The starting design was a 93-residue minibinder that lay along the strands of its target, the bacterial large ribosomal subunit protein bL21. All structures and binding effects described here were computed, and none was measured.

Target sequence: MYAIIETGGKQLKVEEGQSIYVEKVDAADGENVTFDKVLVVGGDETKVGAPYVDGATVTASVDKQGRQQKITVFKYKPKKNYKRKQGHRQPYTKLTVDKINA

Starting binder: GSIRYLIARVRVRFKDGTVQTVDIVVDVDLEKDLVEVGVMVFKDENGEDNHIRIDIEGASDWSKDELKRVIADILKEVLKNAEEVVVVSLEEQ

Here is the predicted structure of the unmutated complex.
């Protein structure tokens, strides 16, 4: 079973027990965090939200708050022969996914 | 919604012979004519995690095969330490 969640304007596929990196969330190390913007719950039967799956959440534990996650954003506009690659570093939160509640 | 969600399975073989495979969310926004490839995490040439996002404007009507090829080409360009990049599958949710 997996979920697709939205946090920080980005979509991530998550599974229980997985370590994930998200844009900084205000929470202490060891604190539980709940994501209620669940776009998809996948498994034997897949539920797709409109936009969110009602009643679905993902709970996670904060492993650490970090300051310098390396980010590369690549923008491509093929009809305009345009490419732009931009690198930066930003604060992040490392989480362990505890439970997908569907 | 106007947004379709797909999952891409991406395999990277690095020049040192190691292989990394990740599952990545791809959203196709038909109204904005935009494909967003969600966060991918790969080791760079220094062994540091690089978190990569890709936005492709004008691609909402592309075939799955074209999306797979272009995503792979972009990742090959971004990941200097990659020898081969393949999008193994791209499946609708």
């Amino acid at each position: 079973m997996y979920a697709i969640i939205e946090t920080g304007g980005k979509q991530l596929k998550v599974e229980e027990g997985q370590s994930i990196y998200v844009e900084k969330v205000d929470a202490a190390d060891g604190e539980n965090v709940t994501f209620d913007k669940v776009l998809v719950v996948g498994g034997d039967e897949t539920k797709v939200g409109a936009p969110y799956v009602d009643g679905a959440t993902v709970t996670a534990s904060v492993d650490k708050q970090g300051r310098q996650q390396k980010i590369t954003v690549f923008k491509y506009k093929p009809k305009k022969n345009y490419k732009r690659k931009q690198g930066h570093r930003q604060p992040y939160t490392k989480l362990t996914v505890d439970k997908i509640n569907a | 919604g106007s947004i379709r969600y797909l999952i891409a399975r991406v395999r990277v073989r690095f020049k040192d012979g190691t292989v990394q495979t990740v599952d990545i969310v791809v959203d196709v926004d038909l109204e904005k004519d935009l494909v967003e490839v969600g966060v991918m995490v790969f080791k760079d040439e220094n062994g540091e995690d690089n978190h990569i996002r890709i936005d492709i404007e004008g691609a909402s009507d592309w075939s799955k095969d074209e999306l797979k090829r272009v995503i792979a080409d972009i990742l090959k360009e971004v990941l200097k330490n990659a020898e081969e990049v393949v999008v193994v599958s791209l499946e609708e949710q």

The binder's fifth strand paired backbone to backbone with target residues Lys70, Thr72, Phe74 and Tyr76, while its helix covered the two aromatic rings in that stretch. Its first two strands met a second target patch around Ile4, Gln11 and Lys13. Around the edges, acidic binder side chains formed salt bridges with target lysines and an arginine. Each variant was made from the best design so far, the incumbent, and compared with it.

## Variant 1: Y5F

Y5F made no clear difference to predicted complex formation. Tyr5, on the binder's first strand, rested against target Leu39, and phenylalanine did the same, suggesting that the hydroxyl added little to this nonpolar contact. The starting design remained the incumbent.

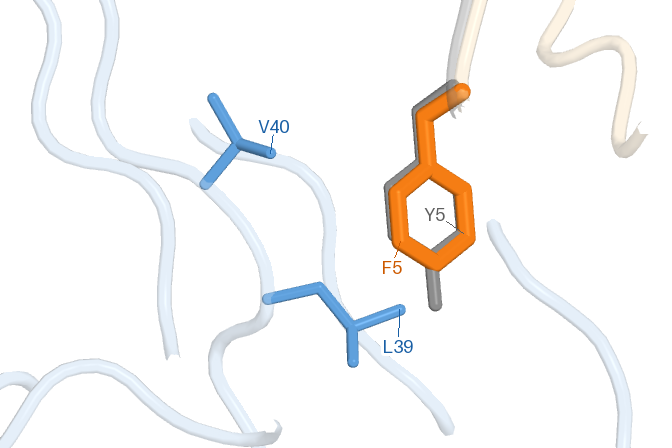
Y5F beside target Leu39 and Val40, with the old side chain in gray, the new one in orange and target residues in blue. Dashes in these pictures mark polar contacts in a single prediction; the description keeps to bonds found in a majority of the models.

## Variant 2: V25L

The V25L variant was a weaker predicted binder than the incumbent and was dropped. Val25, on the binder's second strand, nestled among target Ile4, Gln11, Leu12 and Lys13. Leucine kept only the first two, and binder Ile7 lost contact with target Ile4 and Lys13. The compact, strand-favoring valine probably fitted this space better.

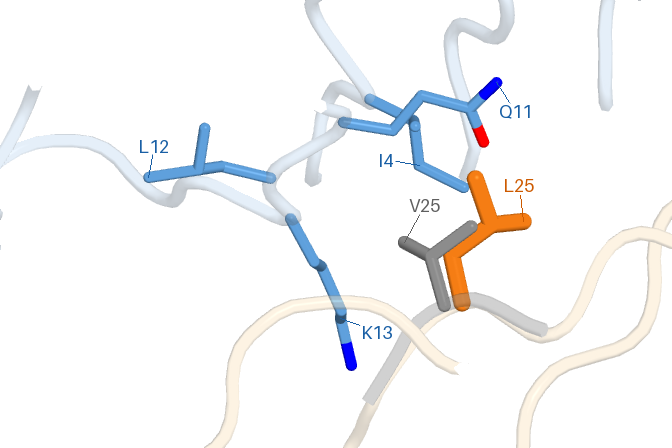
V25L with target Ile4, Gln11, Leu12 and Lys13.

## Variant 3: H51S

For H51S, computed binding was on a par with the incumbent, so histidine stayed. On the binder's pairing strand, His51 touched target Tyr21, Gln69 and Ile71 and hydrogen-bonded to Gln69. Serine retained only the Ile71 contact and one of two backbone hydrogen bonds, and two nearby salt bridges disappeared. The contacts did not explain why these losses were tolerated.

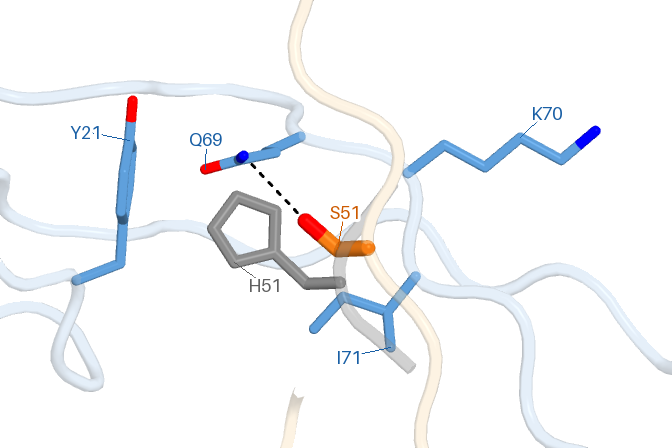
H51S with target Tyr21, Gln69, Lys70 and Ile71.

## Variant 4: I74L

Once I74L was introduced, the modelled interaction persisted much as before. Ile74, in the binder's helix, lay against target Phe74 and Tyr76, and the equally large, nonpolar leucine covered both rings too. Binder Val78 picked up a contact with target Lys85, but the edit was not kept.

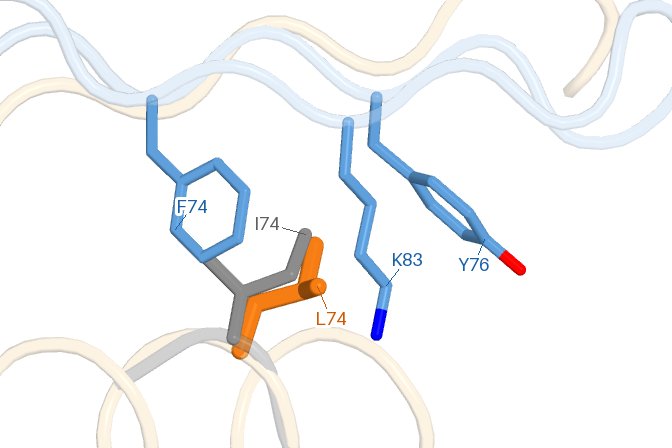
I74L near target Phe74, Tyr76 and Lys83.

## Variant 5: I74M

With I74M, predicted binding held steady. The more flexible methionine reached the same two target rings, so this helix position seemed to accept several nonpolar shapes of similar size. Isoleucine stayed in place.

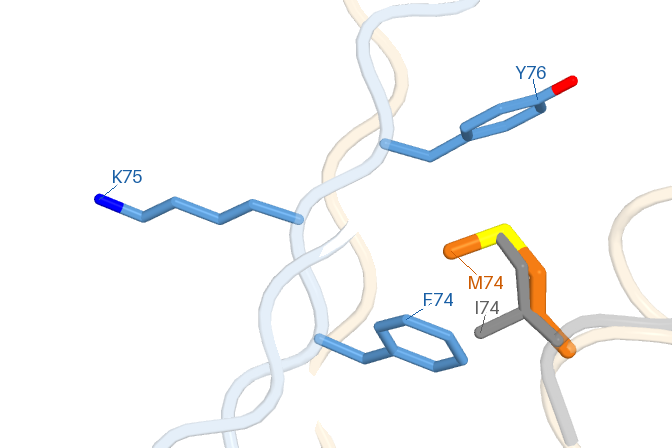
I74M near target Phe74, Lys75 and Tyr76.

## Variant 6: D55E

The expected affinity of D55E was similar to the incumbent's, and aspartate was retained. Binder Asp55 paired with target Phe74 and Tyr76 through its backbone. Glutamate preserved those bonds, which may have mattered more than the contact its longer side chain added with target Lys75.

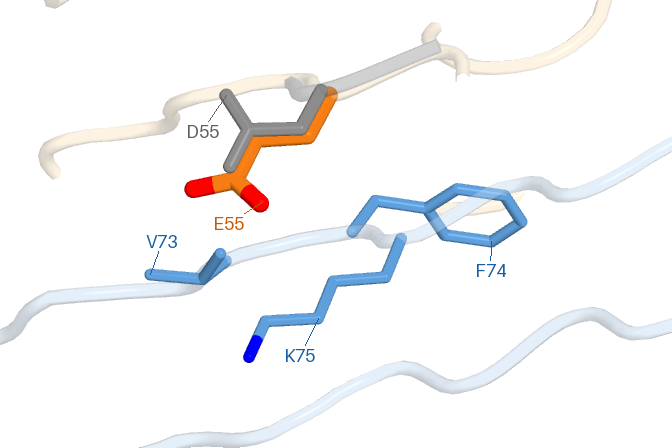
D55E alongside target Val73, Phe74 and Lys75.

## Variant 7: V39Q and R53Y

V39Q and R53Y together brought a predicted gain in complex formation, and this variant became the incumbent. On the pairing strand, binder Arg53 had held a positive charge close to target Lys10. Tyrosine kept the Lys10 contact without that charge and also reached target Ile71. In a binder loop, Gln39 traded valine's contact with target Lys10 for a hydrogen bond to the backbone of target Tyr21. Less repulsion, more packing and the new bond could all have helped, but the two edits were not separated.

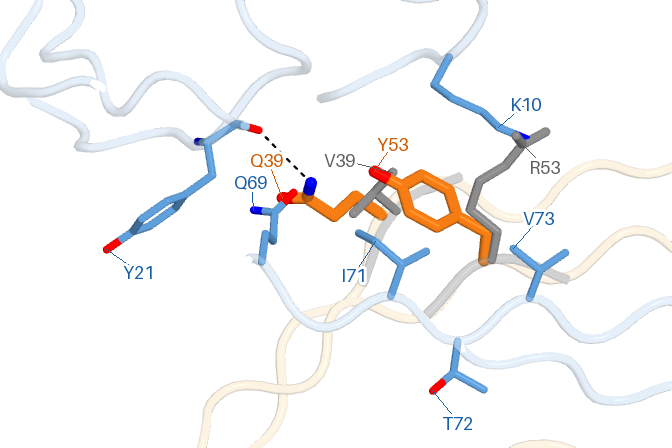
R53Y and V39Q with target Lys10, Tyr21, Gln69, Ile71, Thr72 and Val73.

## Variant 8: E48A and E77D

The variant carrying E48A and E77D was modelled as a weaker binder, and neither edit was kept. Alanine on the binder's fifth strand gave up Glu48's contact with target Lys70 and its salt bridge to target Arg89. In the helix, the shorter Asp77 lost the bridge to target Lys83 and only grazed target Phe74. Either loss of reach could have been responsible.

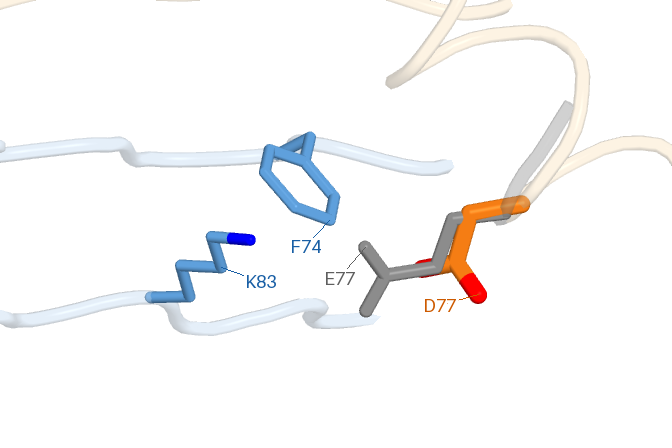
E77D with target Phe74 and Lys83.

## Variant 9: N50I

For N50I, the computed result was a loss of binding, so asparagine stayed. Binder Asn50, on the pairing strand, leaned on target Lys70 and hydrogen-bonded to target Thr72. Isoleucine kept the packing, but its side chain could not form that bond, which was the likely cost.

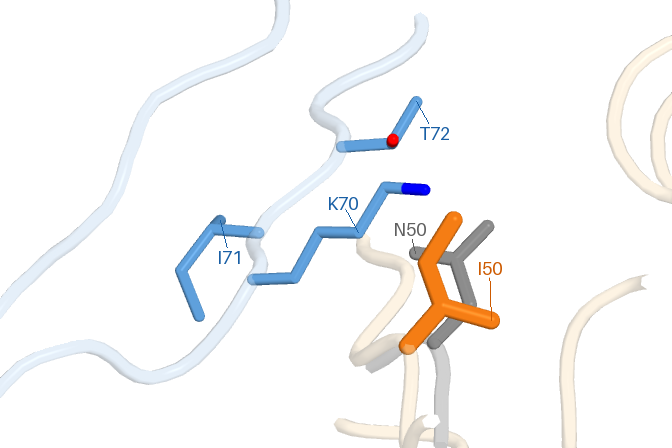
N50I beside target Lys70, Ile71 and Thr72.

## Variant 10: E36K

After E36K, the predicted interaction was essentially unaltered, and the incumbent stood. Glu36, on the binder's third strand, only brushed target Lys10 and Gln11, and lysine brushed Gln11 alone. The position was probably too peripheral for a charge reversal to register.

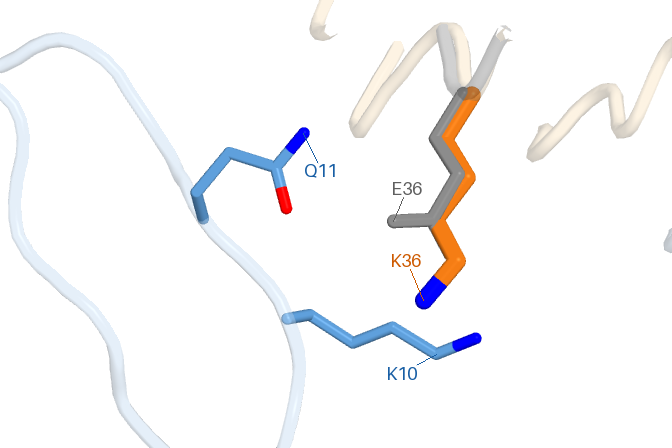
E36K near target Lys10 and Gln11.

## Variant 11: H51I

With H51I, predicted binding improved, and the edit was carried forward. Isoleucine gave up histidine's hydrogen bond to target Gln69 but preserved the strand pairing and the packing against target Tyr21, Gln69 and Ile71, adding Tyr92. Binder Gln39 and Val41 also settled against target Tyr21, although a few contacts elsewhere were lost. Since serine had been tolerated here, histidine apparently contributed little overall, whereas a branched hydrocarbon could make better use of the largely nonpolar surroundings.

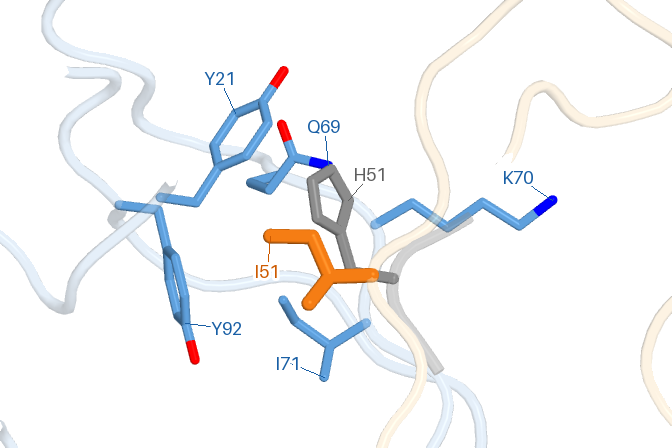
H51I among target Tyr21, Gln69, Lys70, Ile71 and Tyr92.

## Variant 12: Y53R and D55E

Y53R with D55E gave a far lower computed affinity than the incumbent, and both were discarded. Binder Tyr53 had been touching target Ile71 and, by now, hydrogen-bonding to target Tyr92. Arginine lost both interactions and returned a positive charge to the vicinity of target Lys10. Binder Glu55 touched target Val73 and Lys75 but lacked the salt bridge that Asp55 made to Lys75 in this incumbent. Y53R was the likelier cause, since D55E alone had been neutral, though in an earlier background.

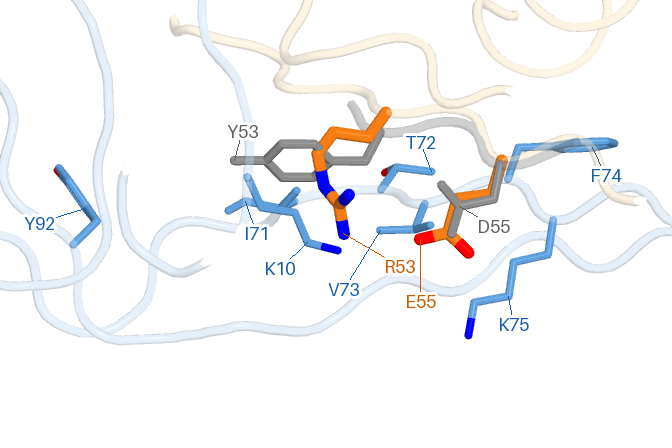
Y53R and D55E with target Lys10, Ile71 through Lys75, and Tyr92.

## Variant 13: D27V

D27V produced a gain in modelled complex formation and gave the new incumbent. Asp27, on the binder's second strand, had scarcely reached target Gln11, whereas valine sat against it. Valine's preference for strands and the removal of a charge with no target partner may have added to the benefit of that packing.

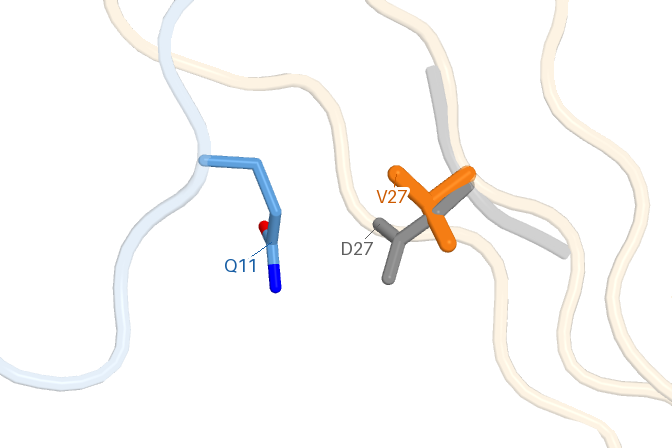
D27V beside target Gln11.

## Variant 14: Y53R and I74V

Combining Y53R and I74V made a far weaker predicted binder, which was set aside. Binder Arg53 again sat near the like charge of target Lys10 and lost the interactions with target Ile71 and Tyr92, while binder Gln39 let go of target Gln11 and Leu12. In the helix, the smaller Val74 reached target Phe74 but no longer Tyr76. The repeated large drop pointed toward arginine, although I74V may have shared in it.

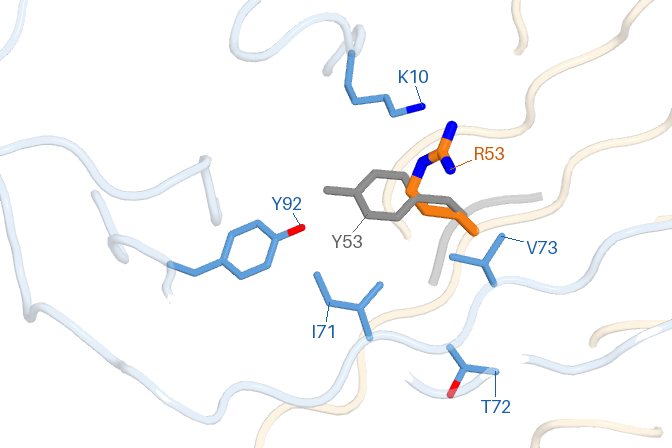
Y53R with target Lys10, Ile71, Thr72, Val73 and Tyr92.

## Variant 15: D33E

For D33E, computed binding came out level with the incumbent, and aspartate remained. Asp33, on the binder's third strand, formed a salt bridge with target Lys79, while glutamate made no lasting contact with the target. That bridge apparently counted for little, as is common when water competes for the charges.

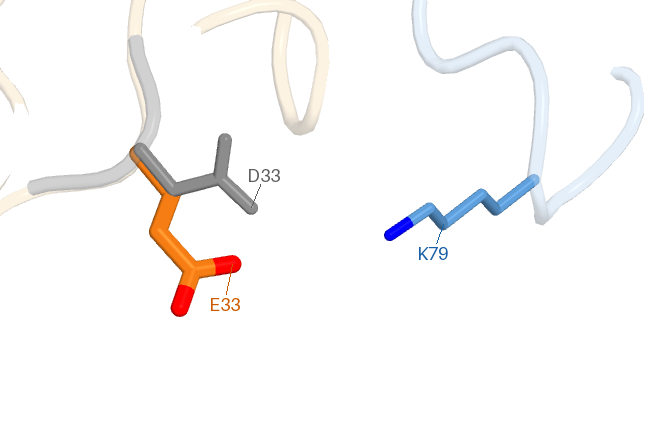
D33E near target Lys79.

## Variant 16: Y53V

Once Y53V was introduced, the modelled interaction weakened, so tyrosine stayed. Valine maintained the backbone pairing and the contact with target Lys10 but reached neither Ile71 nor Tyr92. Farther off, binder Tyr5 lost packing against target Ile4, Val40 and Val48. Because valine was uncharged, this single edit suggested that tyrosine offered more than the absence of arginine's charge, probably through its ring and hydroxyl.

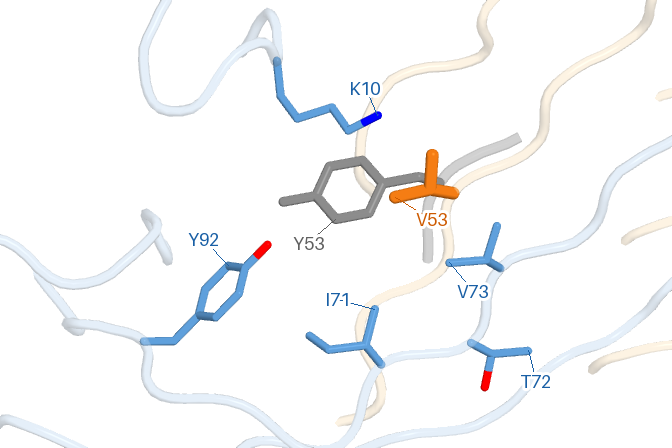
Y53V with target Lys10, Ile71, Thr72, Val73 and Tyr92.

## Variant 17: G38E

With G38E, predicted binding weakened, and the edit was dropped. Gly38, in a binder loop, lay at the edge of contact with target Gln11. Glutamate packed against that residue, but binder Tyr5 lost target Ile4, Val40 and Val48, and binder Arg9 came near the like charge of target Lys13. The loop may have needed glycine's small size or backbone freedom.

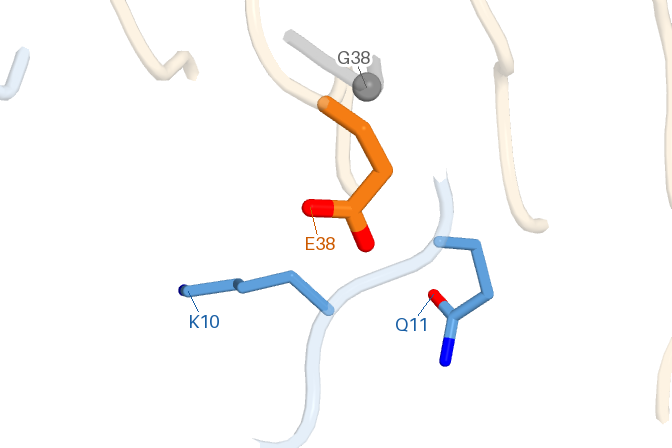
G38E near target Lys10 and Gln11.

## Variant 18: I24L and I54L

The expected affinity of I24L with I54L was lower, leaving the incumbent in place. On the binder's second strand, Leu24 lost a marginal contact with target Lys13, while on the fifth, Leu54 made fuller contact with target Phe74. These small changes did not explain the loss. Replacing two strand-favoring isoleucines may have disturbed the binder's own sheet.

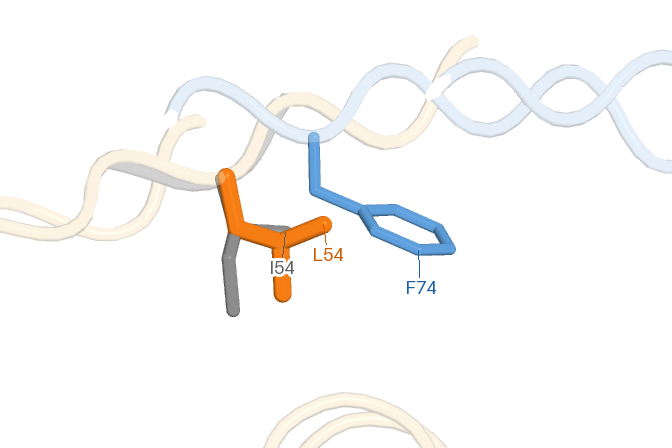
I54L beside target Phe74.

## The resulting design and what the target favored

The best design carried D27V, V39Q, H51I and R53Y. It ranked far above the start in predicted binding, and its interface was modelled with confidence.

Final binder: GSIRYLIARVRVRFKDGTVQTVDIVVVVDLEKDLVEVGQMVFKDENGEDNIIYIDIEGASDWSKDELKRVIADILKEVLKNAEEVVVVSLEEQ

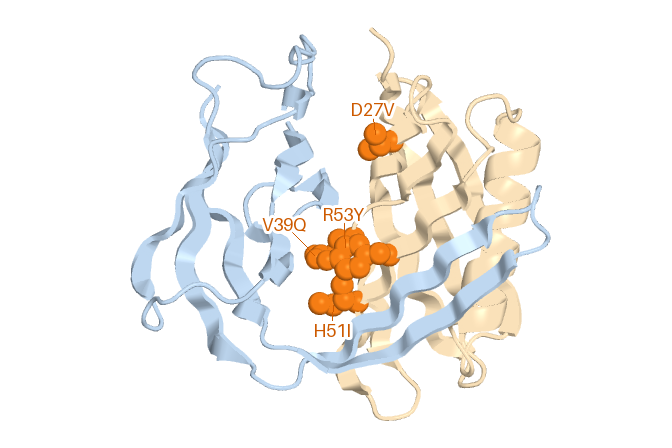
The whole final complex, with the target in pale blue, the binder in pale orange and side chains that differ from the start as orange spheres.

The predictions favored a binder strand paired with the target from Lys70 to Tyr76, with side chains matched to the surface beside it. That meant a hydrogen-bonding asparagine at binder position 50, a branched nonpolar isoleucine at 51, and a tyrosine at 53 able to reach target Ile71 and Tyr92. Against target Gln11 and its neighbors, they favored compact valines at binder positions 25 and 27. Binder Gln39 connected that patch with target Tyr21, though its contribution was never isolated. Over the target's Phe74 and Tyr76 rings, isoleucine, leucine and methionine served about equally at binder position 74.

Above all, the predictions argued against arginine at binder position 53, next to target Lys10. They also disfavored valine there, leucine at 25, glutamate at 38, isoleucine at 50, the paired leucines at 24 and 54, and shortening binder Glu48 and Glu77 together. The single edits tried at binder positions 5, 33, 36 and 55 made little predicted difference.